The target is a bacterial GAF domain-containing protein.

Target sequence: MELLIKQLEELISPNEWFVTNLSNASALMMDVIDDISWVGFYVMRAGELVLGPFQGKVACTHIKVGKGACGVCVQGDQTILIEDVSTFPGYIACDAEAKSEIVVPLHDEEGKVIAVLDVDSNSLARFGDQEQELFEALGKVLEKSLWSEKVDA

Starting minibinder: RSSRLTADVRREGRTLRIRFRRGGGVITIRIRADEDEDEDIYPERIARLPEEFRRAVERALRRQ

Every structure and verdict here comes from computed predictions of the interface, and none from measurement.

The first step makes four swaps in the binder: Gly23Leu, Val26Arg, Arg45Gly and Arg48Leu. Gly23 has no steady partner, Val26 pairs backbones with target Glu83, and the arginines touch target Gly76, Asp77 and Gln78. The prediction is that these swaps greatly weaken binding. No reliable bound arrangement emerges, perhaps partly because leucine cannot keep Arg48's salt bridge to target Asp77.

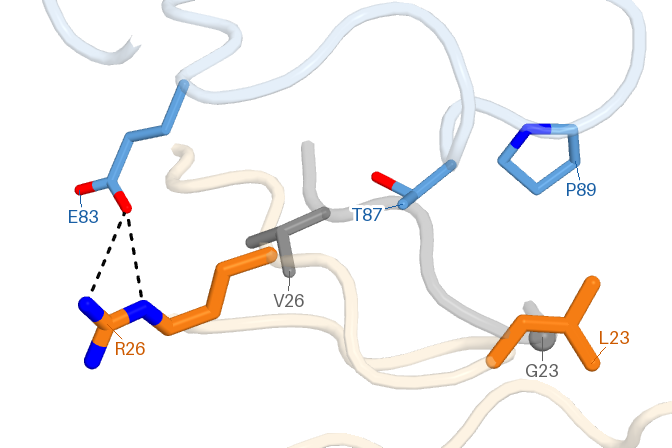
Val26Arg and Gly23Leu near target Glu83, Thr87 and Pro89, with old side chains gray, new ones orange and target residues blue. These views use one predicted model apiece and draw its polar contacts as dashes; some don't hold up in repeat predictions, and the text doesn't count them.

Back on the starting design come Arg22Phe, Val26Tyr, Ile27Tyr and Thr28Ile. Arg22 rests on target Pro89, while the other three line target Leu81, Ile82, Glu83 and Phe88. The modelled hold on the target is far looser. The binder cannot be placed with confidence, possibly because two bulky tyrosines disturb the pairing of its third strand with the target.

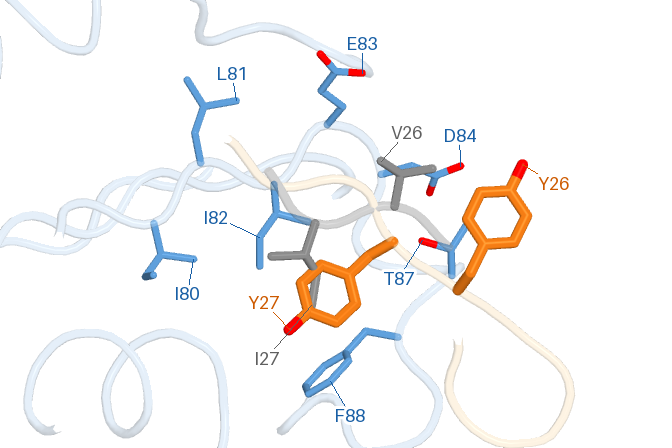
Ile27Tyr and Val26Tyr beside target Ile82, Glu83 and Phe88.

Next are Thr28Lys and Leu49Phe. Thr28 pairs backbones with target Leu81, and Leu49 only grazes target Gln75 and Gly76. Predicted affinity improves, making this the parent sequence, the best so far and the base for further swaps. Lys28 keeps the backbone bond, while Phe49 settles against target Val72, Gly76 and Gln78. The ring probably fills space that leucine leaves open, though either swap could contribute.

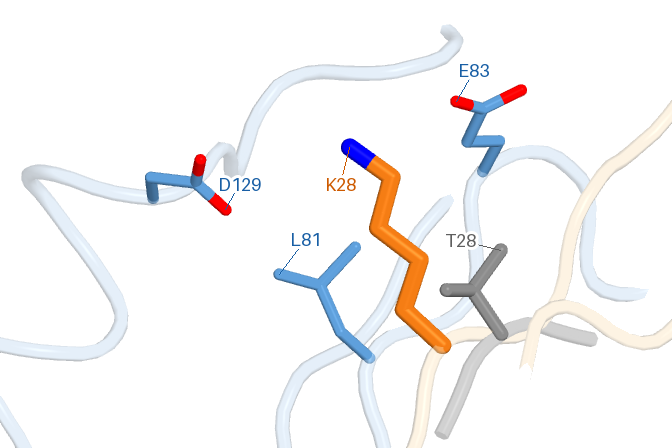
Thr28Lys with target Leu81, Glu83 and Asp129.

Glu51Ala changes a residue in the binder's second helix that has no lasting target contact. This variant is a stronger predicted binder and becomes the parent sequence. Ala51 makes no steady contact either, but binder Arg48 regains a salt bridge to target Asp77 that the previous step lost. Removing a nearby negative charge may free the arginine.

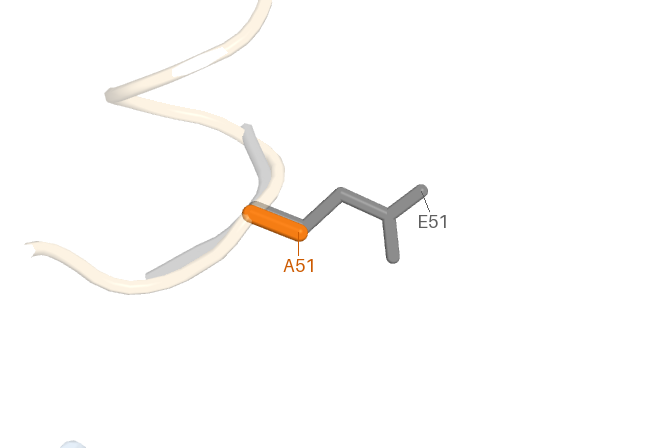
Glu51Ala, with no target residue close enough to draw.

Ile31Asn and Pro50Tyr follow. Ile31 leans on target Gln78, and Pro50 nestles against target Gly66, Val72 and Gln75. The pair is expected to weaken binding sharply. No convincing complex forms, and a plausible reason is that tyrosine cannot copy proline's compact shape or its restraint on the loop.

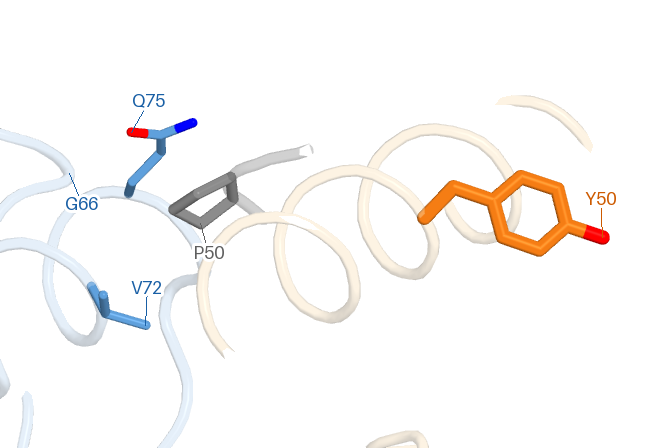
Pro50Tyr laid onto the earlier pose, near target Gly66, Val72 and Gln75.

Another step combines Lys28Val and Glu52Ala. Lys28 now has a salt bridge to target Glu83, and Glu52 touches target Pro89. The computed hold is looser. Val28 preserves the backbone pairing, but that bridge and the Pro89 contact disappear. Either loss may matter, even though binder Arg19 picks up target Glu83.

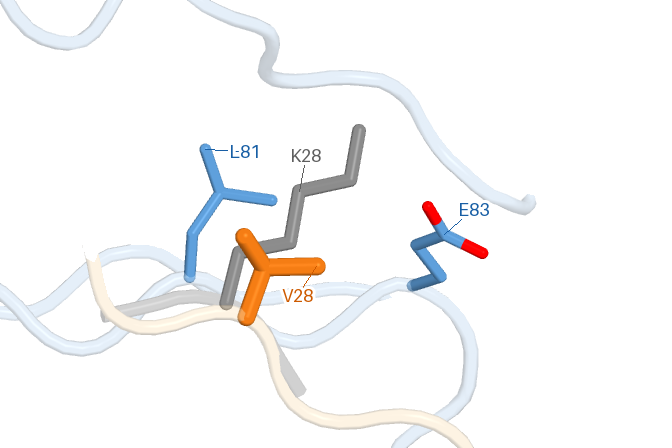
Lys28Val beside target Leu81 and Glu83.

Lys28Leu and Phe49Leu replace the same bridging lysine and the ring lying on target Val72, Gly76 and Gln78. Predicted affinity falls steeply from the parent sequence. Leu28 retains only its backbone bond, and Leu49 scarcely reaches the target, so two separate patches seem to loosen together.

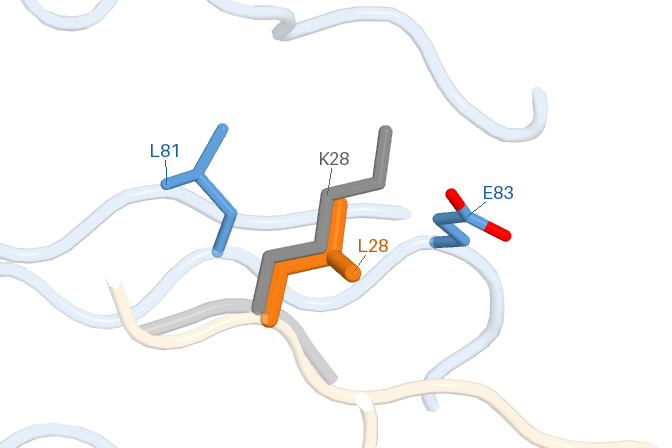
Lys28Leu beside target Leu81 and Glu83.

Next come Gly25Thr and Pro50Ser. Gly25 skims target Glu83, Asp84 and Thr87, while Pro50 sits against target Gly66, Val72 and Gln75. The variant is a much weaker binder in the model. Thr25 adds hydrogen bonds to target Thr87 and Phe88, but Ser50 hardly touches anything, and binder Arg48 loses its hydrogen bonds to target Gln75. Losses around the proline probably outweigh the new bonds.

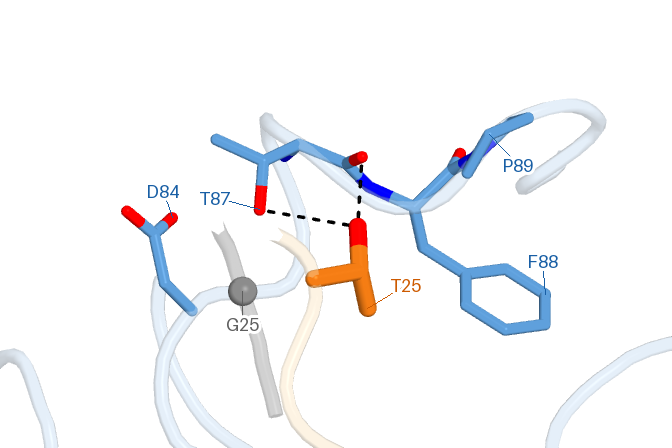
Gly25Thr near target Thr87 and Phe88, with the old binder laid onto the new pose.

Leu5Val, Arg17Tyr, Arg30Phe and Phe49His arrive together. On the target, Leu5 touches Pro89, the arginines form salt bridges to Asp129 and Glu133, and Phe49 covers the Val72 patch. The forecast is much weaker binding. With no dependable pose the cause is uncertain, but removing two positive charges facing acidic residues looks costly, as does making the ring more polar.

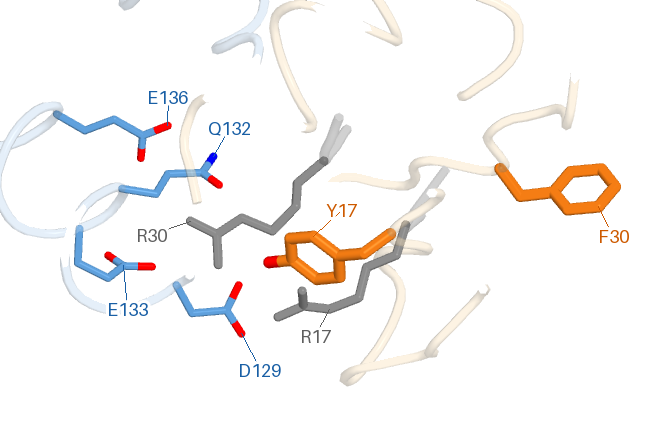
Arg30Phe and Arg17Tyr laid onto the earlier pose, near target Asp129, Gln132 and Glu133.

Glu52Trp alone changes a binder residue resting on target Pro89. The predicted grip is far looser. Trp52 reaches target Phe88 and Pro89, but binder Phe53 loses target Val72 and Phe88, and binder Pro50 loses target Gly66. The large ring appears to gain its contacts by displacing its neighbours.

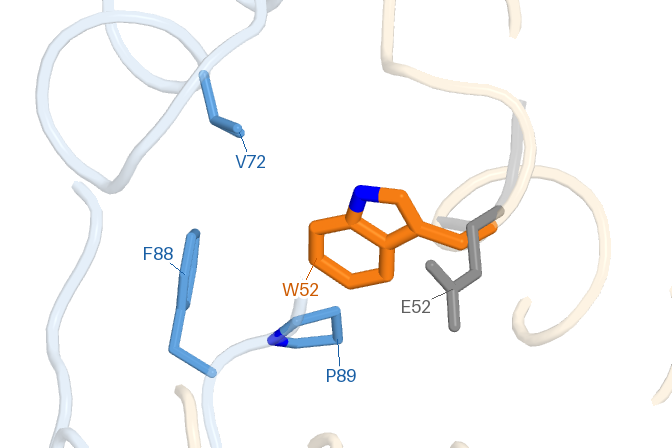
Glu52Trp with target Val72, Phe88 and Pro89.

Lys28Thr and Phe49Leu restore two starting residues, replacing the lysine bridged to target Glu83 and the ring on target Val72. Computed affinity drops a long way. Thr28 keeps just the backbone bond, and Leu49 again only brushes the surface. This supports the value of the Lys28 and Phe49 pair without separating their roles.

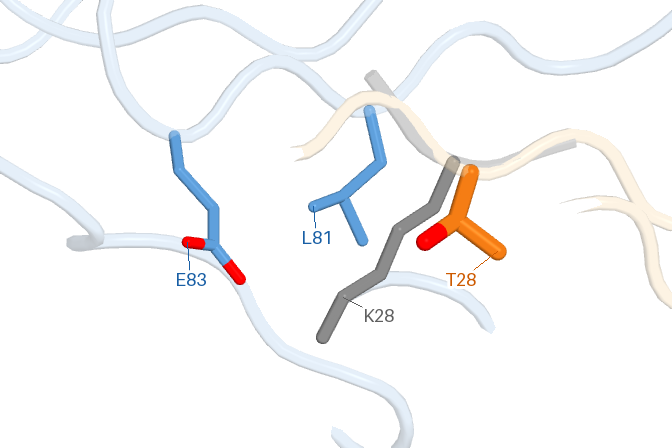
Lys28Thr beside target Leu81 and Glu83.

Arg48His alters a residue in the binder's first helix that hydrogen-bonds to target Gln75 and forms a salt bridge with target Asp77. This variant is predicted to be a far weaker binder. The single swap leaves no trustworthy pose. Histidine is shorter and mostly neutral, so it likely lacks both the reach and the charge for this site.

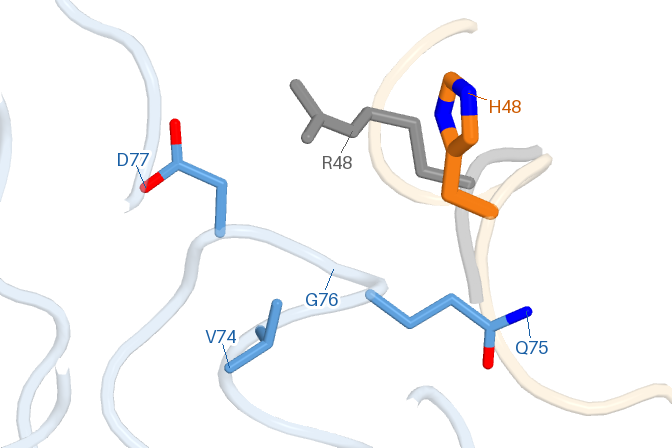
Arg48His near target Gln75, Gly76 and Asp77.

The next step makes Val26Ala, Arg30Glu, Phe49Trp and Phe53Ile. Val26 lies along target Glu83, Arg30 meets target Gln132 and Glu133, and both phenylalanines touch target Val72, with Phe53 also on target Phe88 and Pro89. Binding is expected to weaken greatly. The model finds no settled placement. Charge repulsion at Glu30 and poorly fitting replacements for the rings are both possible causes.

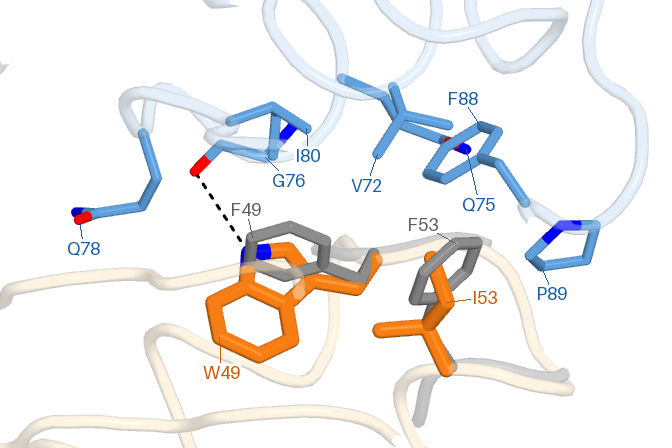
Phe49Trp and Phe53Ile among target Val72, Gln78, Phe88 and Pro89.

Arg32Pro and Ala33Lys sit where the binder's third strand ends. Arg32 has a salt bridge to target Glu133, and Ala33 has no regular partner. The modelled hold is tighter, and both swaps join the parent sequence. Pro32 merely grazes target Gln78 and Lys33 makes no stable contact, so the contacts do not explain the gain.

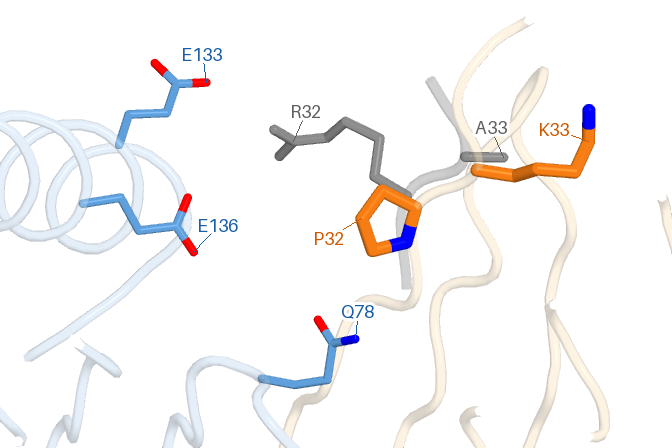
Arg32Pro and Ala33Lys near target Gln78, Glu133 and Glu136.

Then come Arg22Phe, Gly23Asn, Asp34Glu and Val57Ile. Of the old residues, only Arg22 consistently touches the target, at Pro89. Predicted affinity rises, and all four are carried forward. Phe22 lies against target Phe88 and Pro89, Asn23 meets target Thr87, and the other two stay off the interface. An aromatic ring plausibly suits this nonpolar patch, although no variant isolates it.

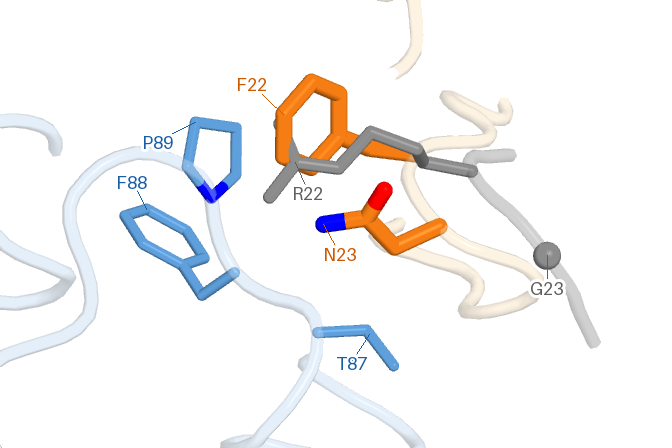
Arg22Phe and Gly23Asn with target Thr87, Phe88 and Pro89.

Arg17Met, Gly25Ser, Pro50Lys and Glu52Asp follow. Arg17 bridges to target Asp129, Pro50 sits on the target's Val72 patch, and Gly25 and Glu52 brush target Thr87 and Pro89, respectively. The result is a much weaker predicted binder than the parent sequence. It has no clear pose. Every step that replaces Pro50 fares badly, which points to the proline, though other swaps always accompany it.

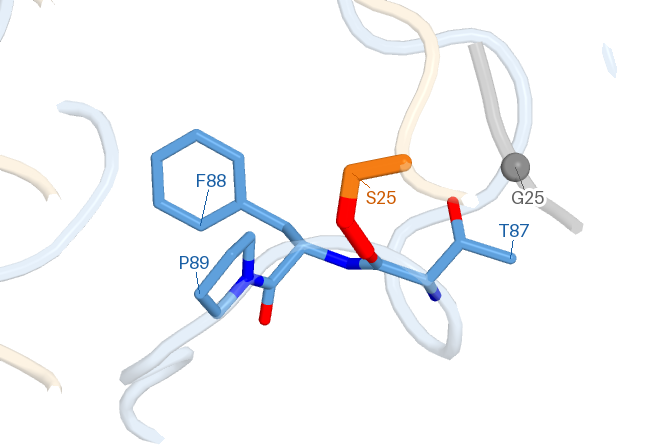
Gly25Ser near target Thr87, Phe88 and Pro89.

Arg45Leu and Glu52Ser change two residues at the rim: Arg45 lightly touches target Gly76 and Gln78, and Glu52 target Pro89. The prediction is a large loss of binding. Neither new residue holds a contact, and binder Arg48 slips off target Gly76. Such small shifts do not readily explain so large a drop.

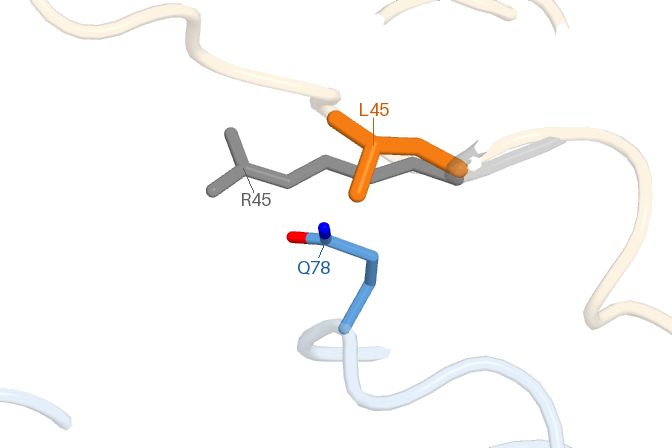
Arg45Leu near target Gln78.

Ile29Leu and Arg45Lys replace an isoleucine lying on target Ile80 and that same rim arginine. The computed hold is neither tighter nor looser, so the parent sequence stays. Both new residues keep their predecessors' contacts, presumably because the chemistry is similar, although binder Ile31 loses touch with target Gln78.

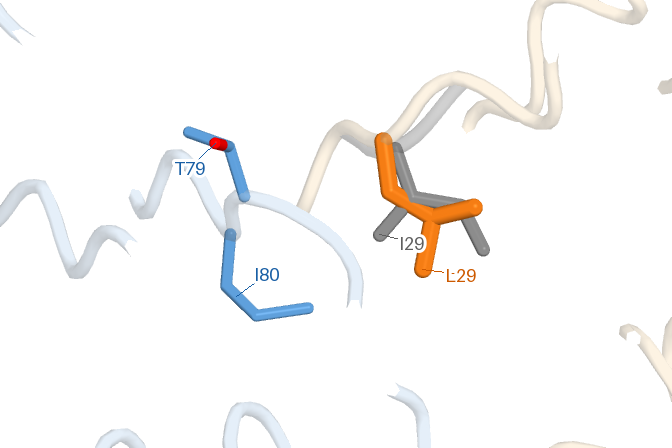
Ile29Leu beside target Thr79 and Ile80.

Lys28Arg changes the lysine that lies along target Leu81 and bridges to target Glu83. Predicted affinity is about level with the parent sequence, which is kept. Arg28 retains the backbone bond and salt bridge, and trades packing against target Leu81 for a hydrogen bond to the backbone of target Phe127. Either long, positive side chain seems to serve.

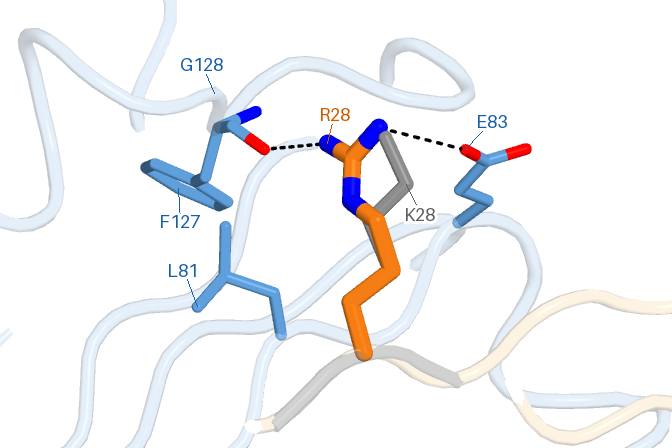
Lys28Arg with target Leu81, Glu83 and Phe127.

The best design overall carries Arg22Phe, Gly23Asn, Thr28Lys, Arg32Pro, Ala33Lys, Asp34Glu, Leu49Phe, Glu51Ala and Val57Ile. It is predicted to bind far better than the start, with a confidently modelled interface.

Final sequence: RSSRLTADVRREGRTLRIRFRFNGGVIKIRIPKEEDEDEDIYPERIARFPAEFRRAIERALRRQ

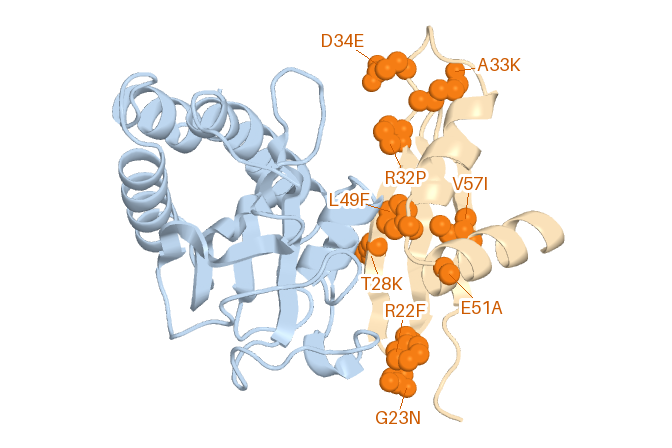
The final complex, with the target pale blue, the binder pale orange and side chains that differ from the start as orange spheres.

The predictions favor a binder whose strand pairs with the target's, joining binder positions 26 and 28 to target Glu83 and Leu81 through the backbone. Nonpolar side chains at binder positions 27, 29 and 31 support this pairing against target Phe88, Ile80 and Gln78. Positive charges meet the surrounding acids: lysine or arginine at 28 for target Glu83, arginines at 17 and 30 for target Asp129, and arginine at 48 for target Asp77.

They also favor closely fitted rings, with binder Phe49 and Pro50 around target Val72, and binder Phe22 and Phe53 on target Phe88 and Pro89. Alanine is preferred to glutamate at binder position 51. The clearest things to avoid in the binder are histidine at 48 and tryptophan at 52, each tested alone. Combined swaps also argue against replacing Phe49 or Pro50, crowding the paired strand, or stripping away the positive charges that face the target.